The target was the dinitrogenase iron-molybdenum cofactor biosynthesis domain-containing protein from Methanococcus maripaludis.

Target sequence: MRIAIASEGKDSNSEISSAAARAPYFLIYEDNKLIEAMKNPFAIGGGGAGWSVAHIMAKNKVDLFIAGKIGENLESALKGKNITFKEESGKKVSDIFEKM

Starting antibody Fv, numbered sequentially along each chain: VH: EVQLVQSGAEVKKPGASVKVSCEASGYNLTDGIINWVRQATGQGPEWMGWMWAENDVSGYAQKFQGRVTLTGDTSISTAYMELSSLRSEDTAVYYCARSAITEESDAGGSFDLWGRGTLVTVSS VL: DIVMTQSPSILSASVGDRVTITCRASQTVNDDLAWYQQKPAEAPKLLIYKASNLLSGVPSRFSGSGSGTEFTLTISSLQPDDFGIYYCQQLHGPSRNFGQGTKVEIK

Predicted complex (target, then binder):
Amino acid sequence: MRIAIASEGKDSNSEISSAAARAPYFLIYEDNKLIEAMKNPFAIGGGGAGWSVAHIMAKNKVDLFIAGKIGENLESALKGKNITFKEESGKKVSDIFEKM
Amino acid sequence: EVQLVQSGAEVKKPGASVKVSCEASGYNLTDGIINWVRQATGQGPEWMGWMWAENDVSGYAQKFQGRVTLTGDTSISTAYMELSSLRSEDTAVYYCARSAITEESDAGGSFDLWGRGTLVTVSS
Amino acid sequence: DIVMTQSPSILSASVGDRVTITCRASQTVNDDLAWYQQKPAEAPKLLIYKASNLLSGVPSRFSGSGSGTEFTLTISSLQPDDFGIYYCQQLHGPSRNFGQGTKVEIK
Repeated sequence: MRIAIASEGKDSNSEISSAAARAPYFLIYEDNKLIEAMKNPFAIGGGGAGWSVAHIMAKNKVDLFIAGKIGENLESALKGKNITFKEESGKKVSDIFEKM
Repeated sequence: EVQLVQSGAEVKKPGASVKVSCEASGYNLTDGIINWVRQATGQGPEWMGWMWAENDVSGYAQKFQGRVTLTGDTSISTAYMELSSLRSEDTAVYYCARSAITEESDAGGSFDLWGRGTLVTVSS
Repeated sequence: DIVMTQSPSILSASVGDRVTITCRASQTVNDDLAWYQQKPAEAPKLLIYKASNLLSGVPSRFSGSGSGTEFTLTISSLQPDDFGIYYCQQLHGPSRNFGQGTKVEIK
């Protein structure tokens, strides 16, 4: 299962980002292990962040996308790619994996 | 100095393919998205798509899906645009252009750096 | 796709004139709009980003305004170097398309 988490920083100590499609980073986990700290090319400027980020997630075979907030455009784009999504506000990235 | 250096002019026959290169110099290719824009004589610019070399991901304008492929090679700091099944209507100048994606950019993701263009002529 | 429509298509003006070019979007693009200048046989050159921000090195006679669906580029006192074609571009939607252009030429 491959999970992407919108993150304010590069590591698991980072806060889960509520900027979602505009988050500075996406942390990609497979089997609860960080496999990539992906810099978000749409974090600043440029339109269509929701559609573009959903496209990136699909190309990286992401099954679940987690952010503090997920807006309407990103939600629609993720649904169109059959990617499950979940909101987790006020948490660190590492908090997602504490319930093993 | 920061620049985008494009490959030279090309003359192609209908049905062929063309591959235009765009080398990023003076900055890291992964610090921005490379966009491709074409312009036929007497017409406005036409956005073709974007390519992000770090993750090898591309997005395309609907008009060009299925005919254009955008790629990059970070080892030589070069982006590529390949257009297949060429027609005379594809005769145009093809530009690569950077959209900056970092807080260090002063252009807010707009196309702040352009190549000089590559003329592709499609004729029998 | 969001349709970008510029007016006028051609604008004849004299050196020293105040010039205003408009750009309309078929749906809101917020402030995700750029303005470019293109001279013959050259690539477009970025002038204005995020609707109203002047790129460093662009003369202060250029200014941009607007948000949502209507935008303007103003040249306060036209100079000889300012004749050319001007394009707006939306950067809000999944496409990043341009307007059809406004040619500014000598009256």

All structures and outcomes here were model predictions, untested by experiment.

Mutant 1 combined heavy Asp31Pro, heavy Ser58Asn and light His92Tyr. Asp31 had grazed target Lys39, while the backbones of Ser58 and His92 had hydrogen-bonded to target His55 and Gly48, respectively. The predicted effect was weaker binding. No reliable pose emerged to explain why, and the starting design remained the parent sequence.

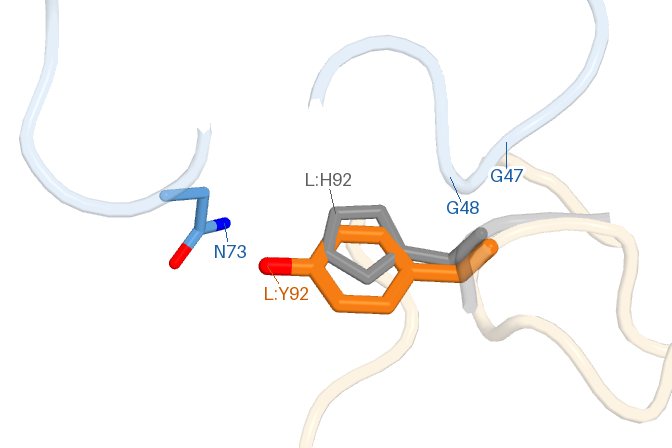
Light His92Tyr near target Gly47, Gly48 and Asn73, with the old side chain gray, the new one orange and target residues blue. Throughout, dashed lines are the polar contacts of just the one model drawn; the text goes by what most predictions agree on, which may be fewer bonds.

Mutant 2 carried heavy Trp52Tyr, Val57Leu and Ile101Val. Trp52 had lain against target Met38, Lys39, Pro41 and Ile56, Val57 against target Ile56 and Lys59, and Ile101 against target Pro41. According to the structural model, binding increased, and this became the parent sequence. Tyr52 and Val101 touched only Pro41, while Leu57 reached Met38, Pro41 and Ile56. The longer leucine seemed to take over nonpolar surface vacated by tryptophan. Heavy Asn55 also traded hydrogen bonds with target Glu36 and Asn60 for one to the target Lys39 backbone.

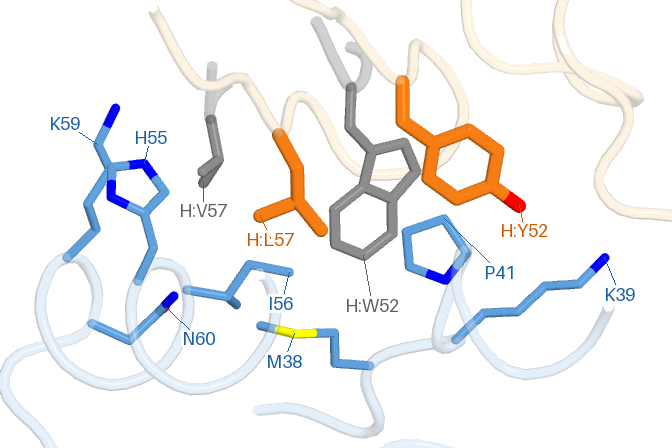
Heavy Val57Leu and Trp52Tyr with target Met38, Lys39, Pro41 and Ile56.

Mutant 3 tried heavy Ser58Ala, heavy Glu103Lys and light His92Asn. Ser58 and His92 had bonded through their backbones to target His55 and Gly48, and Glu103 had brushed target Ile44. Binding held steady, per the model, so the parent sequence stayed. Lys103 rested on Ile44, and both hydrogen bonds survived, presumably because they used the binder's main chain.

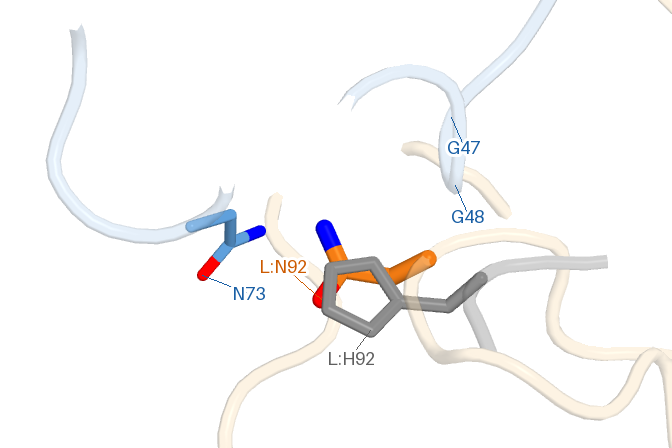
Light His92Asn with target Gly47, Gly48 and Asn73.

Mutant 4 made heavy Val101Leu, Glu103Lys and Gly109Ser. Val101 had sat on target Pro41, while Glu103 had skimmed target Ile44, and Gly109 target Gly45 and Gly46. Of the two, the better predicted binder was the parent sequence, which was kept. The mutant could not be placed with confidence. Crowding by Leu101 or Ser109 was possible, but neither was tested alone.

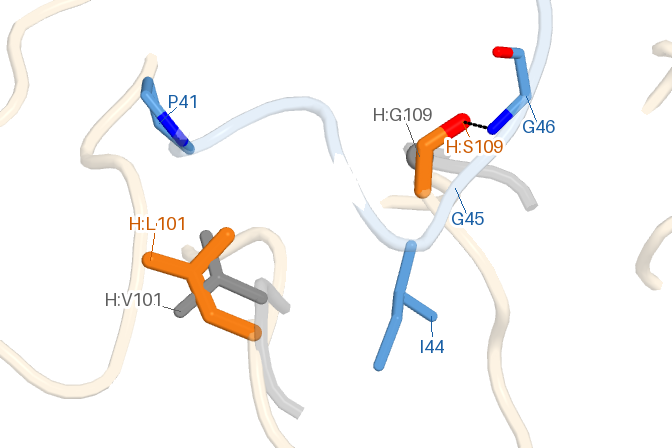
Heavy Gly109Ser and Val101Leu with target Pro41, Ile44, Gly45 and Gly46.

Mutant 5 paired heavy Ala107Leu with light Asp32Tyr. Ala107 had made no lasting contact, and Asp32 had touched target Gly47. The predicted effect was stronger binding, and both substitutions were carried forward. Tyr32 covered target Gly46 and Gly47, Leu107 stayed off the target, and light Leu91 lost a backbone hydrogen bond to target Gly48. Glycines leave the backbone exposed, which plausibly suited a flat ring better than a carboxylate, although an indirect contribution from Leu107 remained possible.

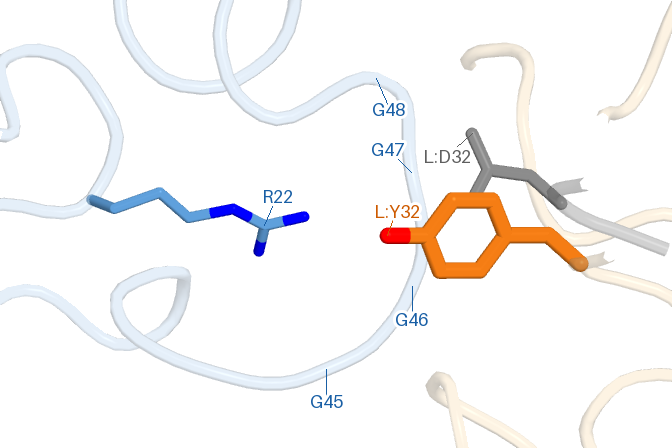
Light Asp32Tyr with target Arg22 and Gly45 through Gly48.

Mutant 6 introduced heavy Ile33Phe and Tyr52Leu. Both old residues had pressed against target Pro41, and Ile33 also against target Phe42. According to the structural model, binding decreased sharply, and the pair was dropped. Without a dependable pose, a disrupted fit around Pro41 was only a guess.

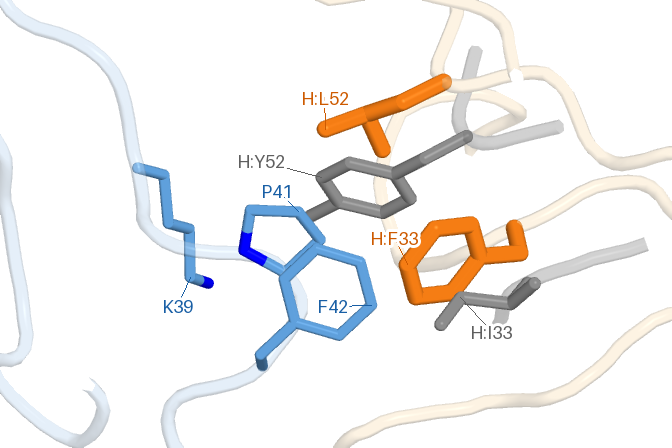
Heavy Ile33Phe and Tyr52Leu with target Lys39, Pro41 and Phe42.

Mutant 7 tried heavy Gly108Glu and light Leu91Tyr. The old residues had formed backbone-to-backbone hydrogen bonds with target Gly46 and Gly47, respectively. Binding dropped steeply, per the model, and the parent sequence stood. No trustworthy complex was obtained, but such closely paired backbones may have left little room for added bulk or charge.

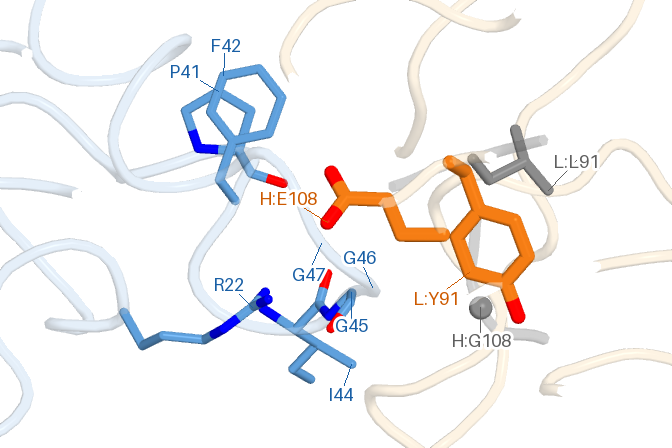
Heavy Gly108Glu and light Leu91Tyr with target Arg22, Phe42, Gly46 and Gly47.

Mutant 8 combined heavy Ser58Thr, heavy Glu103Lys and light His92Met. Ser58 had hydrogen-bonded to target His55 and Lys59, Glu103 had grazed target Ile44, and His92 had paired with the target Gly48 backbone. Of the two, the better predicted binder was the mutant, which became the parent sequence. Met92 kept the backbone bond and added packing against target Gly47. Thr58 retained only the Lys59 bond, Lys103 hardly reached Ile44, and heavy Ile33 lost contact with target Phe42. Flexible methionine may have fitted the glycine-rich loop better, though its share was not isolated.

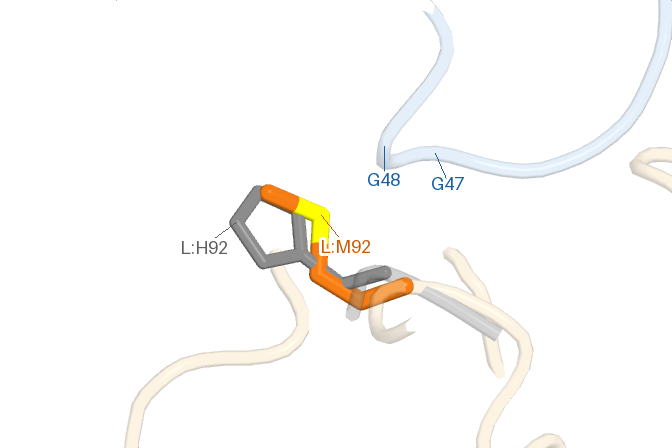
Light His92Met with target Gly47 and Gly48.

Mutant 9 carried heavy Ser99Arg and Ala100Met in CDR-H3. Ser99 had lacked a stable contact, and Ala100 had brushed target Ile44. The computed effect was stronger binding, and both were kept. Arg99 lay against target Phe42 and hydrogen-bonded to the backbone of target Ile44 and Gly45. Met100 made no lasting contact, and heavy Ile33 regained Phe42. Arginine's long reach to backbone carbonyls probably outweighed repulsion from nearby target Arg22.

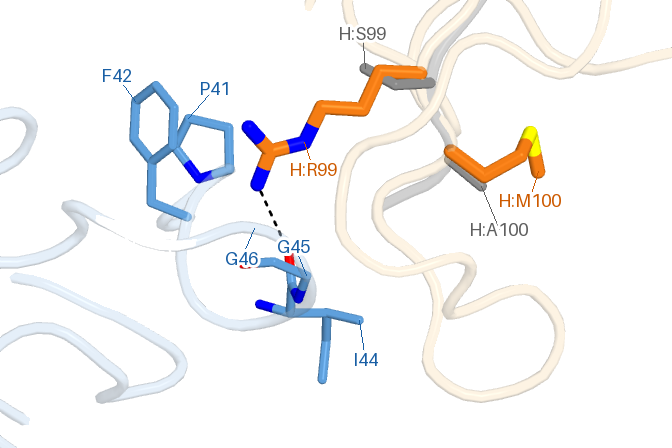
Heavy Ser99Arg and Ala100Met with target Phe42, Ile44 and Gly45.

Mutant 10 made heavy Ile33Leu, heavy Lys103Met and light Pro94Arg. Ile33 had contacted target Pro41 and Phe42, Lys103 target Ile44, and Pro94 target Trp51. According to the structural model, binding decreased, so none was retained. The new residues kept those partners except Phe42. Heavy Arg99 also lost Phe42, while gaining a hydrogen bond to the target Pro41 backbone. Poorer packing around the phenylalanine ring was a plausible cause.

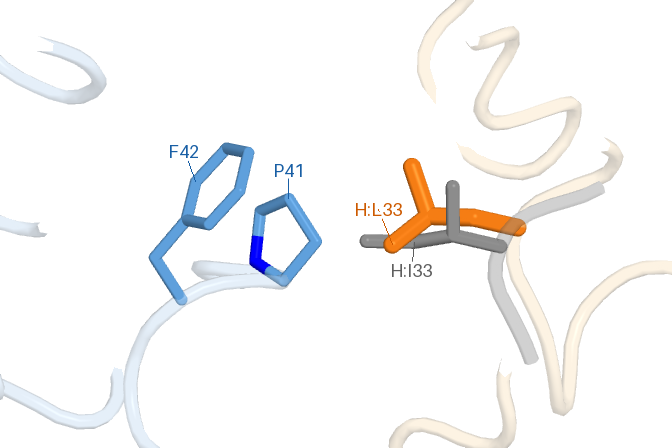
Heavy Ile33Leu with target Pro41 and Phe42.

Mutant 11 tried heavy Gly32Ser and light Ala51Thr, at positions that had not consistently touched the target. Binding rose, per the model, and both entered the parent sequence. Neither new residue engaged the target, so the contacts did not explain the gain.

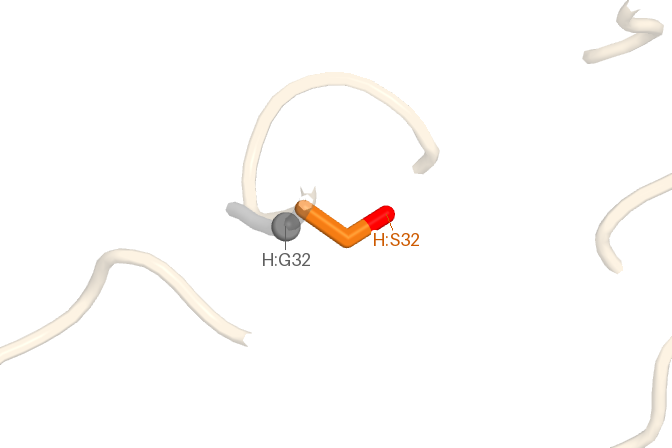
Heavy Gly32Ser, with no target residue near enough to draw.

Mutant 12 paired heavy Asp106Asn with light Leu55Tyr. Asp106 had rested on target Ile44, and Leu55 had lacked a regular partner. Neither mutant nor parent sequence was clearly the better predicted binder, and the parent stayed. The similarly shaped Asn106 kept Ile44, and Tyr55 stayed unengaged. Heavy Arg99 picked up a hydrogen bond to the target Gly45 backbone, absent from this parent's model, without evident benefit.

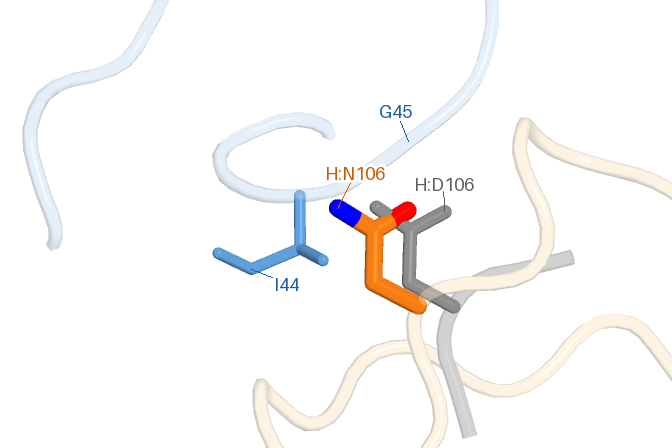
Heavy Asp106Asn with target Ile44 and Gly45.

Mutant 13 combined heavy Leu29Phe, Ala53Pro and Asp106Asn. Only Asp106 had held a contact, with target Ile44. Binding was predicted to be neither stronger nor weaker, and the set was not adopted. Asn106 preserved that contact while Phe29 and Pro53 added none, consistent with an unchanged interface.

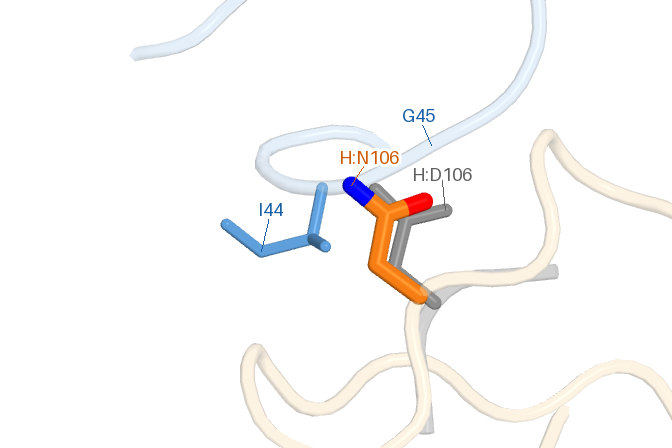
Heavy Asp106Asn beside target Ile44 and Gly45.

Mutant 14 carried just heavy Ala53Pro and Asp106Asn, where again only Asp106 had touched target Ile44. According to the structural model, binding was essentially unaffected, and the parent sequence remained. Asn106 stayed on Ile44, Pro53 made no contact, and heavy Arg99 again bonded to target Gly45. Comparison with mutant 13 suggested that heavy Leu29Phe had mattered little.

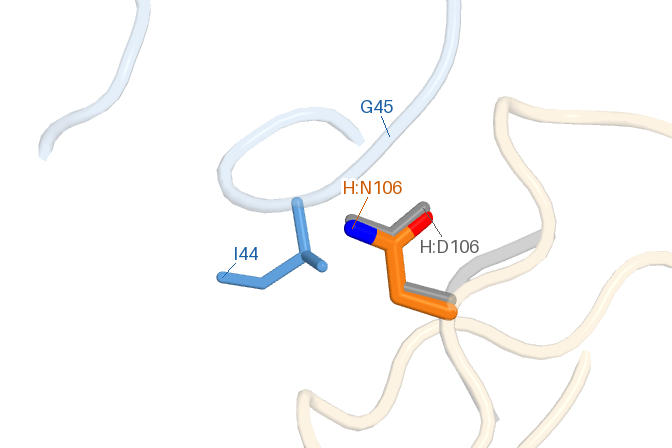
Heavy Asp106Asn near target Ile44 and Gly45.

Mutant 15 tried heavy Ser105Arg, heavy Asp106Asn and light Arg96Leu. Ser105 had made no stable contact, Asp106 had lain on target Ile44, and Arg96 had skimmed target Phe42, Gly47 and Ser52. Binding rose, per the model, and all three were carried forward. Asn106 kept Ile44, while Arg105 and Leu96 had no lasting partners. Heavy Arg99 and light Tyr32 gained hydrogen bonds to the backbone of target Gly45 and Gly46, respectively. Since earlier Asp106Asn mutants had been neutral, the other substitutions probably contributed, perhaps by letting the binder's loops settle against these glycines.

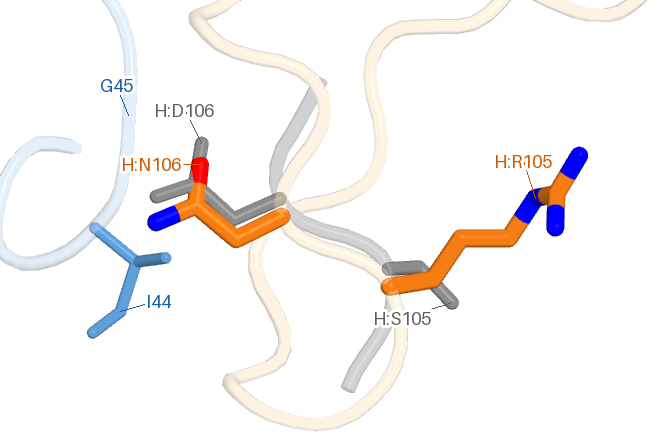
Heavy Asp106Asn and Ser105Arg with target Ile44 and Gly45.

Mutant 16 made heavy Tyr52Val, Arg99Met and Val101Leu. Tyr52 and Val101 had touched target Pro41, and Arg99 had engaged target Phe42, Ile44 and Gly45. Of the two, the better predicted binder was by far the parent sequence, which was kept. Val52 and Leu101 still reached Pro41, but Met99 held no contact, and heavy Gly108 and light Tyr32 lost their hydrogen bonds to target Gly46. Removing arginine's hydrogen-bond donors may have loosened the hold on the whole loop, although the other substitutions could have shared the blame.

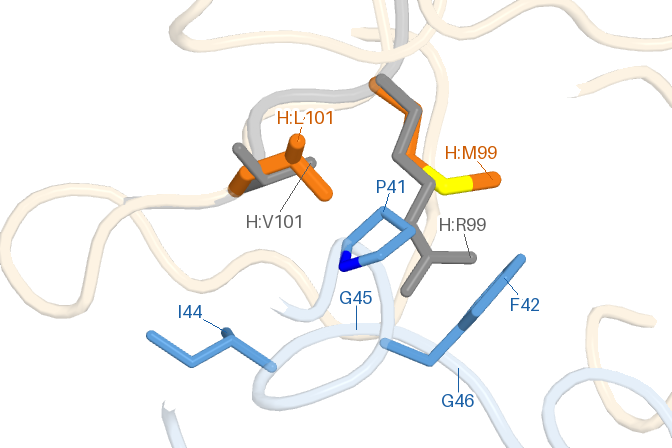
Heavy Arg99Met and Val101Leu with target Pro41, Phe42 and Ile44 through Gly46.

The best design overall was mutant 15, with a confidently modelled interface and far better predicted binding than the start.

Final sequence: VH: EVQLVQSGAEVKKPGASVKVSCEASGYNLTDSIINWVRQATGQGPEWMGWMYAENDLTGYAQKFQGRVTLTGDTSISTAYMELSSLRSEDTAVYYCARRMVTKERNLGGSFDLWGRGTLVTVSS VL: DIVMTQSPSILSASVGDRVTITCRASQTVNDYLAWYQQKPAEAPKLLIYKTSNLLSGVPSRFSGSGSGTEFTLTISSLQPDDFGIYYCQQLMGPSLNFGQGTKVEIK

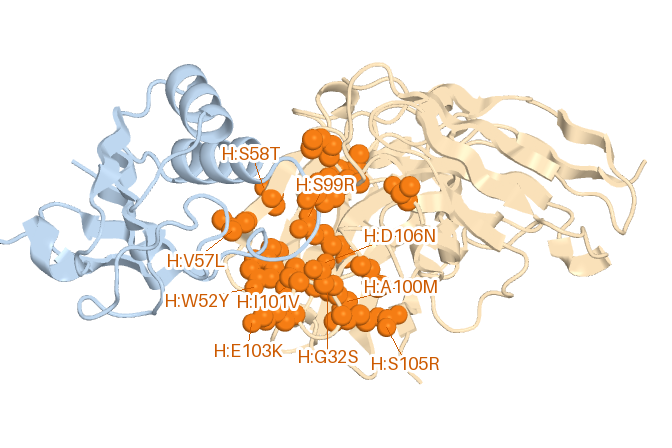
The whole final complex, with the target pale blue, the binder pale orange and side chains that differ from the start as orange spheres.

The predictions favored nonpolar packing around target Pro41 and Phe42, supplied by branched heavy Ile33 and Val101 and aromatic heavy Trp50 and Tyr52. Heavy Leu57 extended this patch to target Met38 and Ile56, while light Pro94 covered target Trp51. They also favored hydrogen bonds along the target backbone from Ile44 to Gly48. These came from a long donor at heavy Arg99, a hydroxyl-bearing ring at light Tyr32, and the backbones of heavy Gly108 and light Leu91 and Met92. Side-chain identity seemed less critical at heavy 103 and 106, which touched target Ile44, and several small residues served at heavy 58, beside target His55.

The predictions disfavored combinations that replaced heavy Ile33 or Arg99, removed the ring at heavy 52, put leucine at heavy 101, enlarged heavy Gly108 or Gly109, or placed tyrosine at light 91 or 92. Because substitutions always came in groups, each of these preferences remained an inference.